# Interface edits in a minibinder against PilT

The target is twitching motility protein PilT from Bacillota.

Target sequence: MIKLIVGNKGTGKTKILIDMVNHSLETSGGNVVVLEKGAKLTFDLKHTARLIDVEHYKIDGYGMFYGFVAGLLACNYDITDLYVDSILKIGGRDFEALGKILDALNALAEENNTTLVFTVSADASELPESVKKYL

Starting binder: GILDKLDKDVKKVYLYLKPKDKDKPKFYQVDSDDPEEIKKILEEKIKDFEKGPRAFLVVVDKNEKYKTIKN

In silico complex, binder last:
């Protein structure tokens, strides 16, 4: 399942994501993983969350990001929730490309029974239907 | 093996290696679209592991479709 947290910069998306992560840690029977670009969430998350800074792997672009997520889920069967902060910083603002990668990630999430949650720093009116369908 | 499943229509390949221990995974973009060169690169990256890491190839074809190949 894919969930999106959409809004322009400064609309509180990261706080919503943090609250969701901390709630998942209380309710999940498996592991909760958070992907971010830059290690900025360390002090806001409970210590039981697994935080991964994608800068460590030099991930850039939606294709490379998909490859990393596919490998991560295939190697860690106990991940129930995967949170991704600031997906546009990882893959850029080509919303057609974002829609394509979300379709691929949704198929991957269904195969692995995983919930994927993304923060998207954009106004919802800017998003094409290929992305809006995940709202 | 995993390398025998490469399609001739490959555009991009990513290699995700999970060591047996708790070390962080290794992740590489493979800078080639030639199946034989890709195989050579992957063999070089894998050989340093005493017991086979869990290895996954993520392949993007010319139509930008994604496929995961498991070892």
């Amino acid at each position: 399942m894919i969930k999106l947290i959409v809004g322009n910069k400064g609309t509180g998306k990261t706080k919503i994501l943090i609250d969701m992560v901390n709630h998942s840690l209380e309710t999940s029977g498996g592991n909760v993983v958070v992907l971010e670009k830059g290690a900025k969430l360390t002090f806001d998350l409970k210590h039981t969350a697994r935080l991964i800074d994608v800068e460590h792997y030099k991930i850039d672009g939606y294709g490379m990001f998909y490859g990393f997520v596919a490998g991560l889920l295939a190697c860690n069967y106990d991940i129930t929730d995967l949170y991704v902060d600031s997906i546009l910083k990882i893959g850029g603002r080509d919303f057609e490309a974002l829609g394509k990668i979300l379709d691929a990630l949704n198929a991957l999430a269904e195969e692995n029974n995983t919930t994927l949650v993304f923060t998207v720093s954009a106004d919802a009116s800017e998003l094409p239907e290929s992305v809006k369908k995940y709202l | 093996g995993i390398l025998d499943k490469l399609d001739k229509d490959v555009k991009k390949v990513y290699l995700y290696l999970k060591p047996k221990d708790k070390d962080k995974p290794k992740f590489y973009q493979v800078d080639s679209d030639d199946p034989e060169e890709i195989k050579k690169i992957l063999e070089e990256k894998i050989k340093d592991f005493e017991k086979g890491p869990r290895a996954f190839l993520v392949v993007v074809d010319k139509n930008e479709k994604y496929k995961t190949i498991k070892n």

All structures and binding outcomes here are computational predictions, not measurements.

## 1. F56Y and Y66V

Binder F56 rests on target A74 and C75, and binder Y66 on target G63, Y66 and I101. The double substitution reduces predicted affinity relative to the start, which remains the current lead. The variant has no reliable bound model. The added hydroxyl may fit poorly, or valine may cover too little surface.

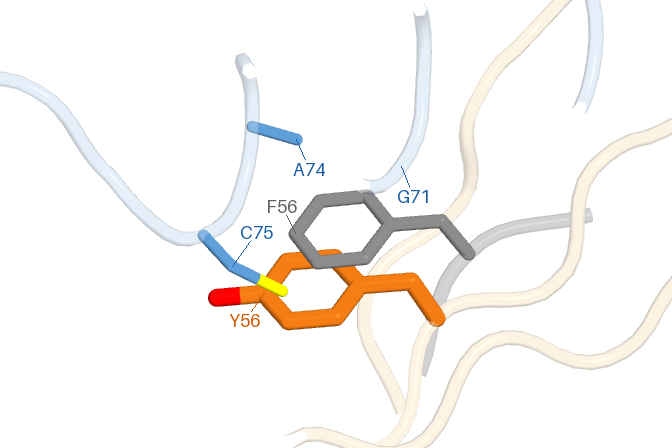
F56Y is shown with the old side chain in gray, the new one in orange, and target G71, A74 and C75 in blue. Throughout, dashed lines are the polar contacts of just the one model drawn; the text counts only contacts that most of the models share.

## 2. Y16I and Y66F

Binder Y16 lies against target F68, G71, L72 and C75, while binder Y66 meets target G63, Y66 and I101. With both edits, the design is likely a far poorer binder than the current lead. Its placement is uncertain. Phenylalanine keeps an aromatic ring, so losing the ring at binder position 16 seems the likelier cause.

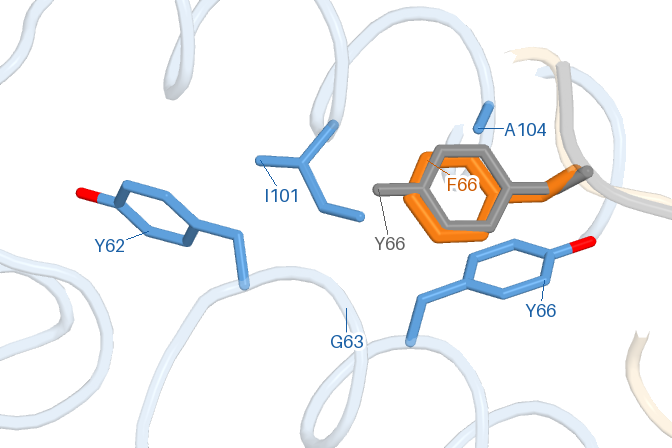
Y66F is shown with target G63, Y66, I101 and A104.

## 3. Y16V and V58I

Binder Y16 covers the helix around target G71, and binder V58 touches target Y66 and G67. Built from the current lead, this variant is predicted to be much the weaker binder. No dependable complex emerges. Valine may be too short to replace tyrosine, or isoleucine may crowd the helix.

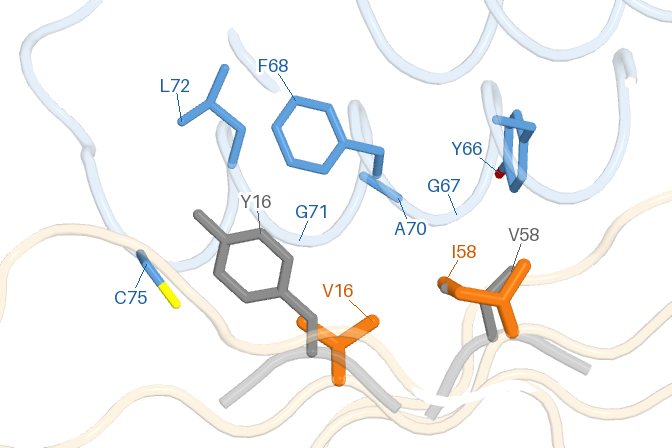
Y16V and V58I are shown with target Y66, G67, F68, G71, L72 and C75.

## 4. Y14T and T68V

Binder Y14 lies over target G63, M64 and G67 and hydrogen-bonds to the M64 backbone. Binder T68 only grazes target Y66 and A70. For this binder, the pair greatly hinders predicted binding. The new contacts are unresolved, but threonine probably cannot reach the backbone as tyrosine does.

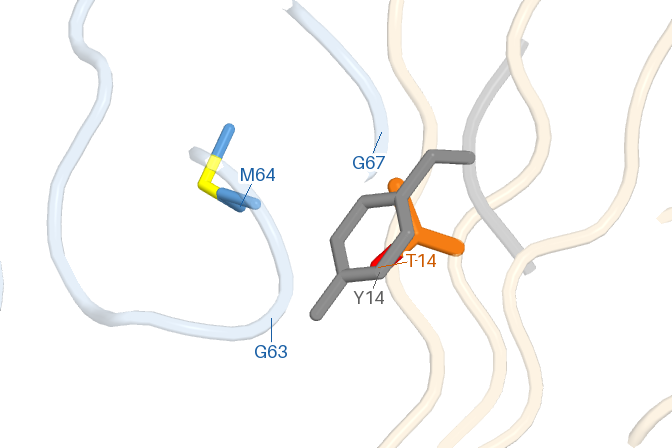
Y14T is shown with target G63, M64 and G67.

## 5. Y14W and F27A

Binder Y14 bonds to the target M64 backbone, and binder F27 sits among target I59, M64, G67 and F68. Introduced together, the edits severely compromise computed affinity. No binding mode is clear. Alanine probably leaves a hydrophobic patch uncovered, and tryptophan may be too bulky.

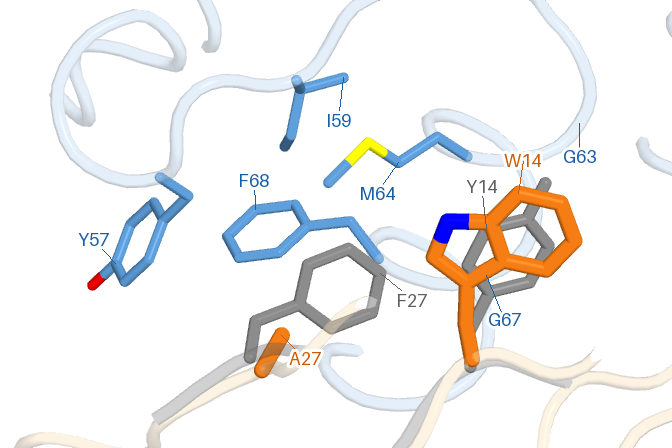
Y14W and F27A are laid onto the earlier design's pose beside target I59, G63, M64, G67 and F68.

## 6. Y16E and E64K

Binder Y16 contacts target F68, G71, L72 and C75, and binder E64 forms a salt bridge with target K100. The substitutions sharply reduce predicted affinity. The variant cannot be placed reliably. Glutamate would bring charge onto a nonpolar surface, and lysine could repel target K100.

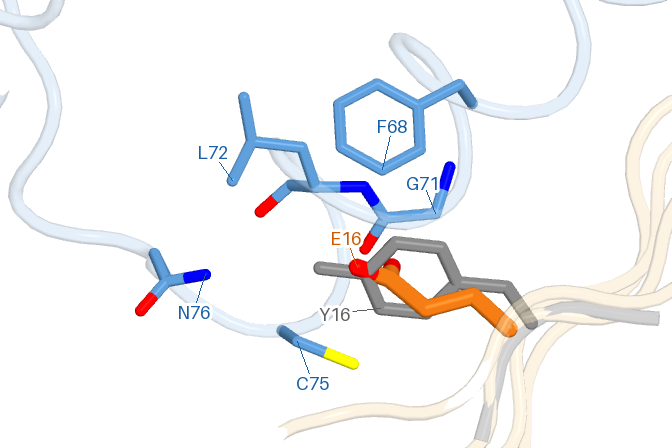
Y16E is laid onto the earlier design's pose beside target F68, G71, L72 and C75.

## 7. R54K and F56V

Binder R54 touches target C75 and hydrogen-bonds to its backbone, while binder F56 rests on target A74 and C75. The edited design is likely a far better binder and becomes the current lead, carrying both edits forward.

Binder K54 still touches target C75, without the hydrogen bond, and binder V56 meets target G71 and A74. Elsewhere, binder Y66 gains contact with target A104, and binder K70 with target A74. Valine is compact and suits a strand, so it may let the sheet settle closer to the helix, although neither edit is tested alone.

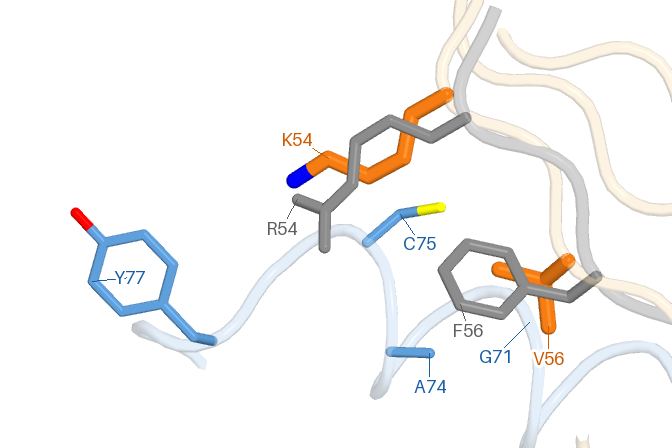
R54K and F56V are shown with target G71, A74, C75 and Y77.

## 8. F27N and K54L

Binder F27 now contacts target Y57, I59, M64, G67 and F68, and binder K54 touches target C75. Compared with the current lead, this variant is modelled as much the weaker binder. Its interface is undefined. Small, polar asparagine probably suits the hydrophobic patch poorly, though leucine may contribute.

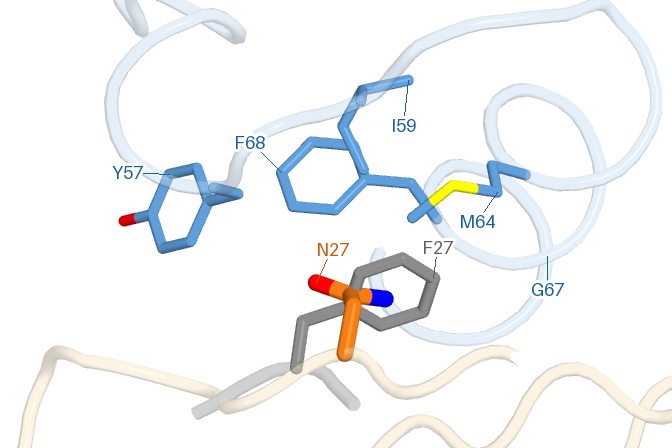
F27N is shown with target Y57, I59, M64, G67 and F68.

## 9. Y14F and F27G

Binder Y14 hydrogen-bonds to the backbone of target M64, a residue that binder F27 also touches. These edits strongly hinder predicted binding. No trustworthy bound arrangement results. Losing the hydroxyl could cost that bond, while glycine removes a ring and may loosen the strand.

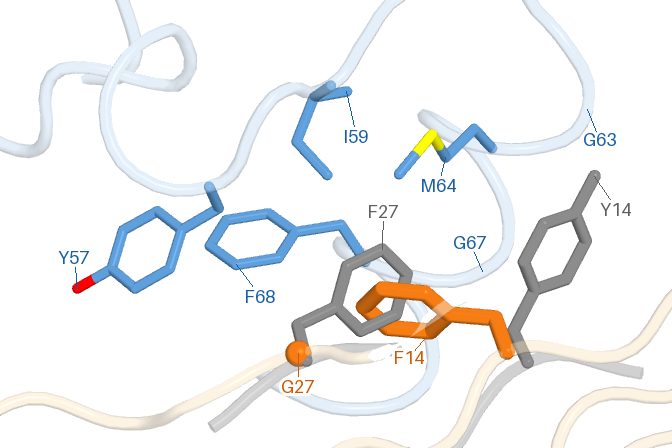
Y14F and F27G are shown with target Y57, I59, G63, M64, G67 and F68.

## 10. Y16I and K18R

Binder Y16 spans target F68, G71, L72 and C75. Binder K18 touches target C75 and hydrogen-bonds to target N76. In combination, the edits badly compromise expected affinity. The new contacts cannot be assigned. Arginine preserves the charge, which again points toward the missing tyrosine.

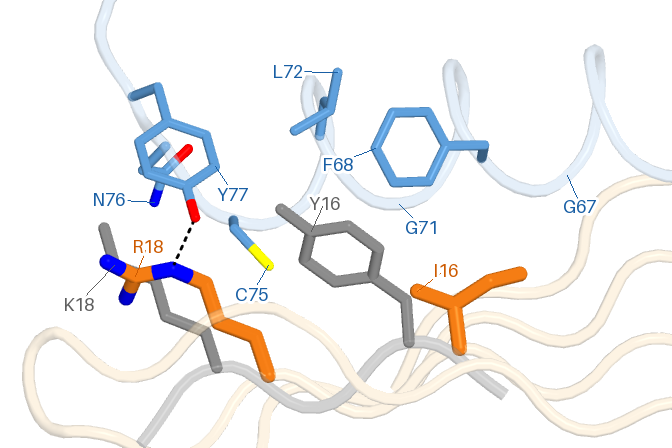
Y16I and K18R are shown with target F68, G71, L72, C75 and N76.

## 11. K18F and P25I

Binder K18 meets target C75 and N76, and P25, in a binder loop, leans on target Y57. The substitutions greatly reduce modelled affinity. The bound geometry is uncertain. Phenylalanine may crowd the end of the helix, or the loop may depend on proline's rigidity.

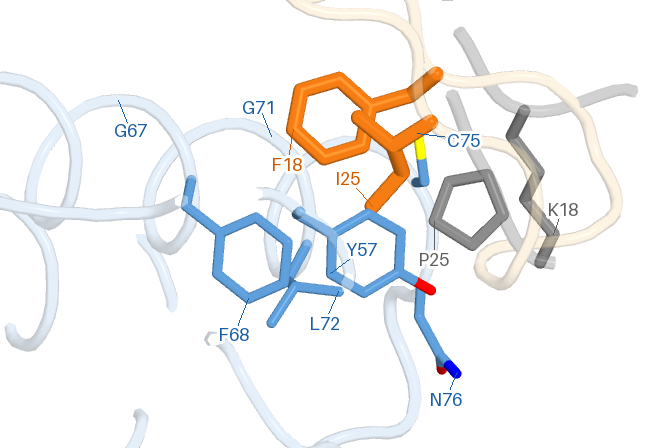
K18F and P25I are shown with target Y57, C75 and N76.

## 12. Y16W and Y66L

Binder Y16 covers the surface around target G71, and binder Y66 contacts target Y66, I101 and A104. The result is likely a far poorer binder than the current lead. It finds no convincing position on the target. Tryptophan may be oversized, or leucine may not replace the aromatic packing.

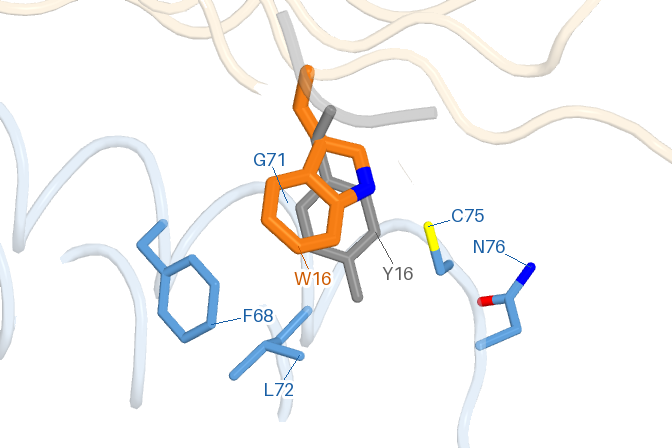
Y16W is shown with target F68, G71, L72, C75 and N76.

## 13. K18S and K54Q

Both binder lysines touch target C75, and K18 also hydrogen-bonds to target N76. Built from the current lead, this variant is predicted to be the stronger binder, and both edits are carried forward.

Binder S18 and Q54 each keep contact with target C75, and the bond to N76 is lost, so contacts do not explain the gain. Removing positive charge may help, since binder K18 lies near target R50 in the starting model.

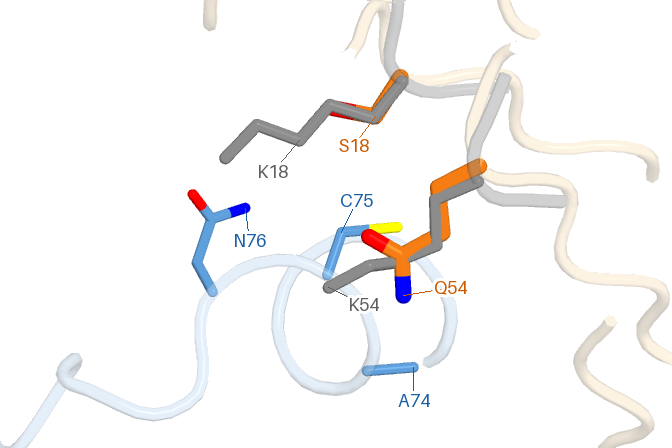
K18S and K54Q are shown with target A74, C75 and N76.

## 14. V58S and Y66L

Binder V58 touches target Y66 and G67, and binder Y66 touches target Y66, I101 and A104. For the current lead, the pair greatly hinders computed binding.

Binder S58 retains only target Y66, while binder L66 meets target G63 and Y66 but misses I101 and A104. Binder T68 gains a hydrogen bond to target Y66, and binder K70 a salt bridge with target E111. These polar additions apparently cannot offset the lost nonpolar packing.

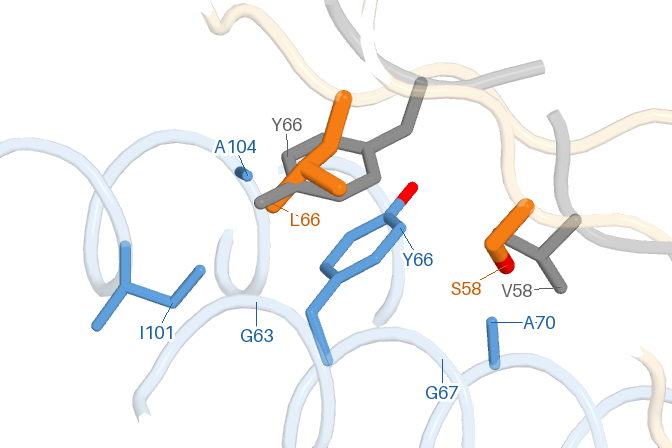
V58S and Y66L are shown with target G63, Y66, G67, I101 and A104.

## 15. Y14F and Y66K

Binder Y14 covers target G63, M64 and G67, now hydrogen-bonding to the backbones of G63 and M64. Binder Y66 contacts target Y66, I101 and A104. Introduced into the current lead, the edits severely compromise predicted affinity.

Binder F14 keeps the packing but loses the hydrogen bonds, and binder K66 touches only target Y66. Binder V58 gains target A70. The missing hydroxyl, the lost contact with target I101 and A104, or both could be responsible.

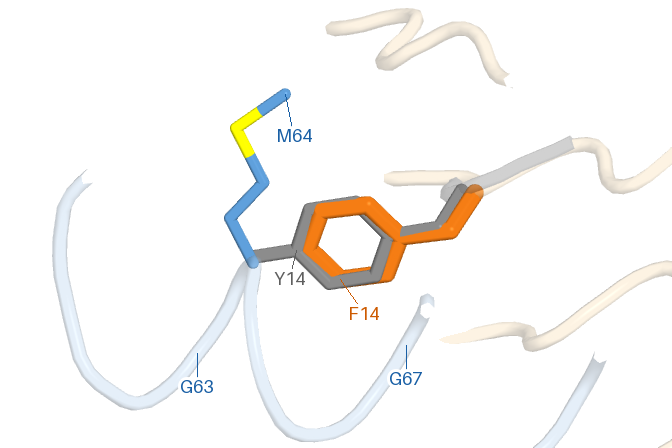
Y14F is shown with target G63, M64 and G67.

## 16. F27Q and Q54K

Binder F27 nestles among target Y57, I59, M64, G67 and F68, and binder Q54 touches target C75. The substitutions sharply reduce expected affinity. The complex cannot be modelled with confidence. Lysine at binder position 54 is tolerated in an earlier lead, so replacing the ring with polar glutamine is the likelier cause.

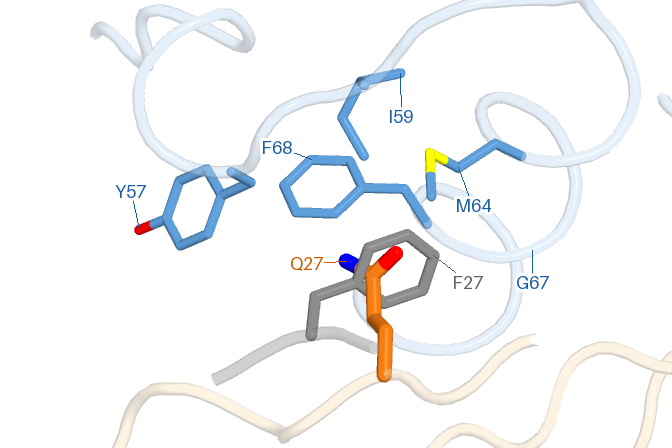
F27Q is shown with target Y57, I59, M64, G67 and F68.

## Overall result and design guidance

The best design is variant 13, which carries K18S, R54Q and F56V relative to the start. It is predicted to bind far better than the start, with a confidently modelled interface.

Final binder: GILDKLDKDVKKVYLYLSPKDKDKPKFYQVDSDDPEEIKKILEEKIKDFEKGPQAVLVVVDKNEKYKTIKN

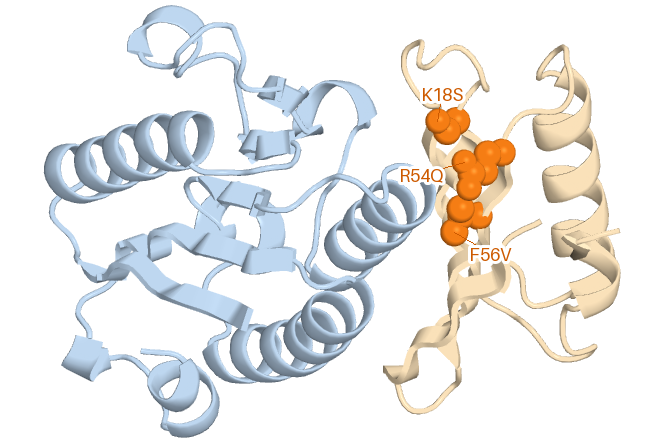
The final complex shows the target in pale blue and the binder in pale orange, with side chains that differ from the start as orange spheres.

The predictions favor a binder sheet lying close against the target helix bearing G63, G67, G71 and A74, whose small residues leave room for flat rings. On the binder, Y14 supplies a ring and a hydroxyl that reaches the target backbone, and Y16 covers the surface from target F68 to C75. Binder F27 fills the hydrophobic patch around target I59, M64 and F68, and binder Y66 reaches target I101 and A104.

Around these aromatics, the favored binder has compact valines at 56 and 58, proline at 25, and neutral polar residues at 18 and 54 beside target C75. Because every variant pairs two edits, preferences at single positions remain inferences. Within that limit, the predictions favor keeping the aromatics at 14, 16, 27 and 66 unchanged, avoiding bulky rings at 18 and 56, and preserving nonpolar packing over adding polar contacts at the rim.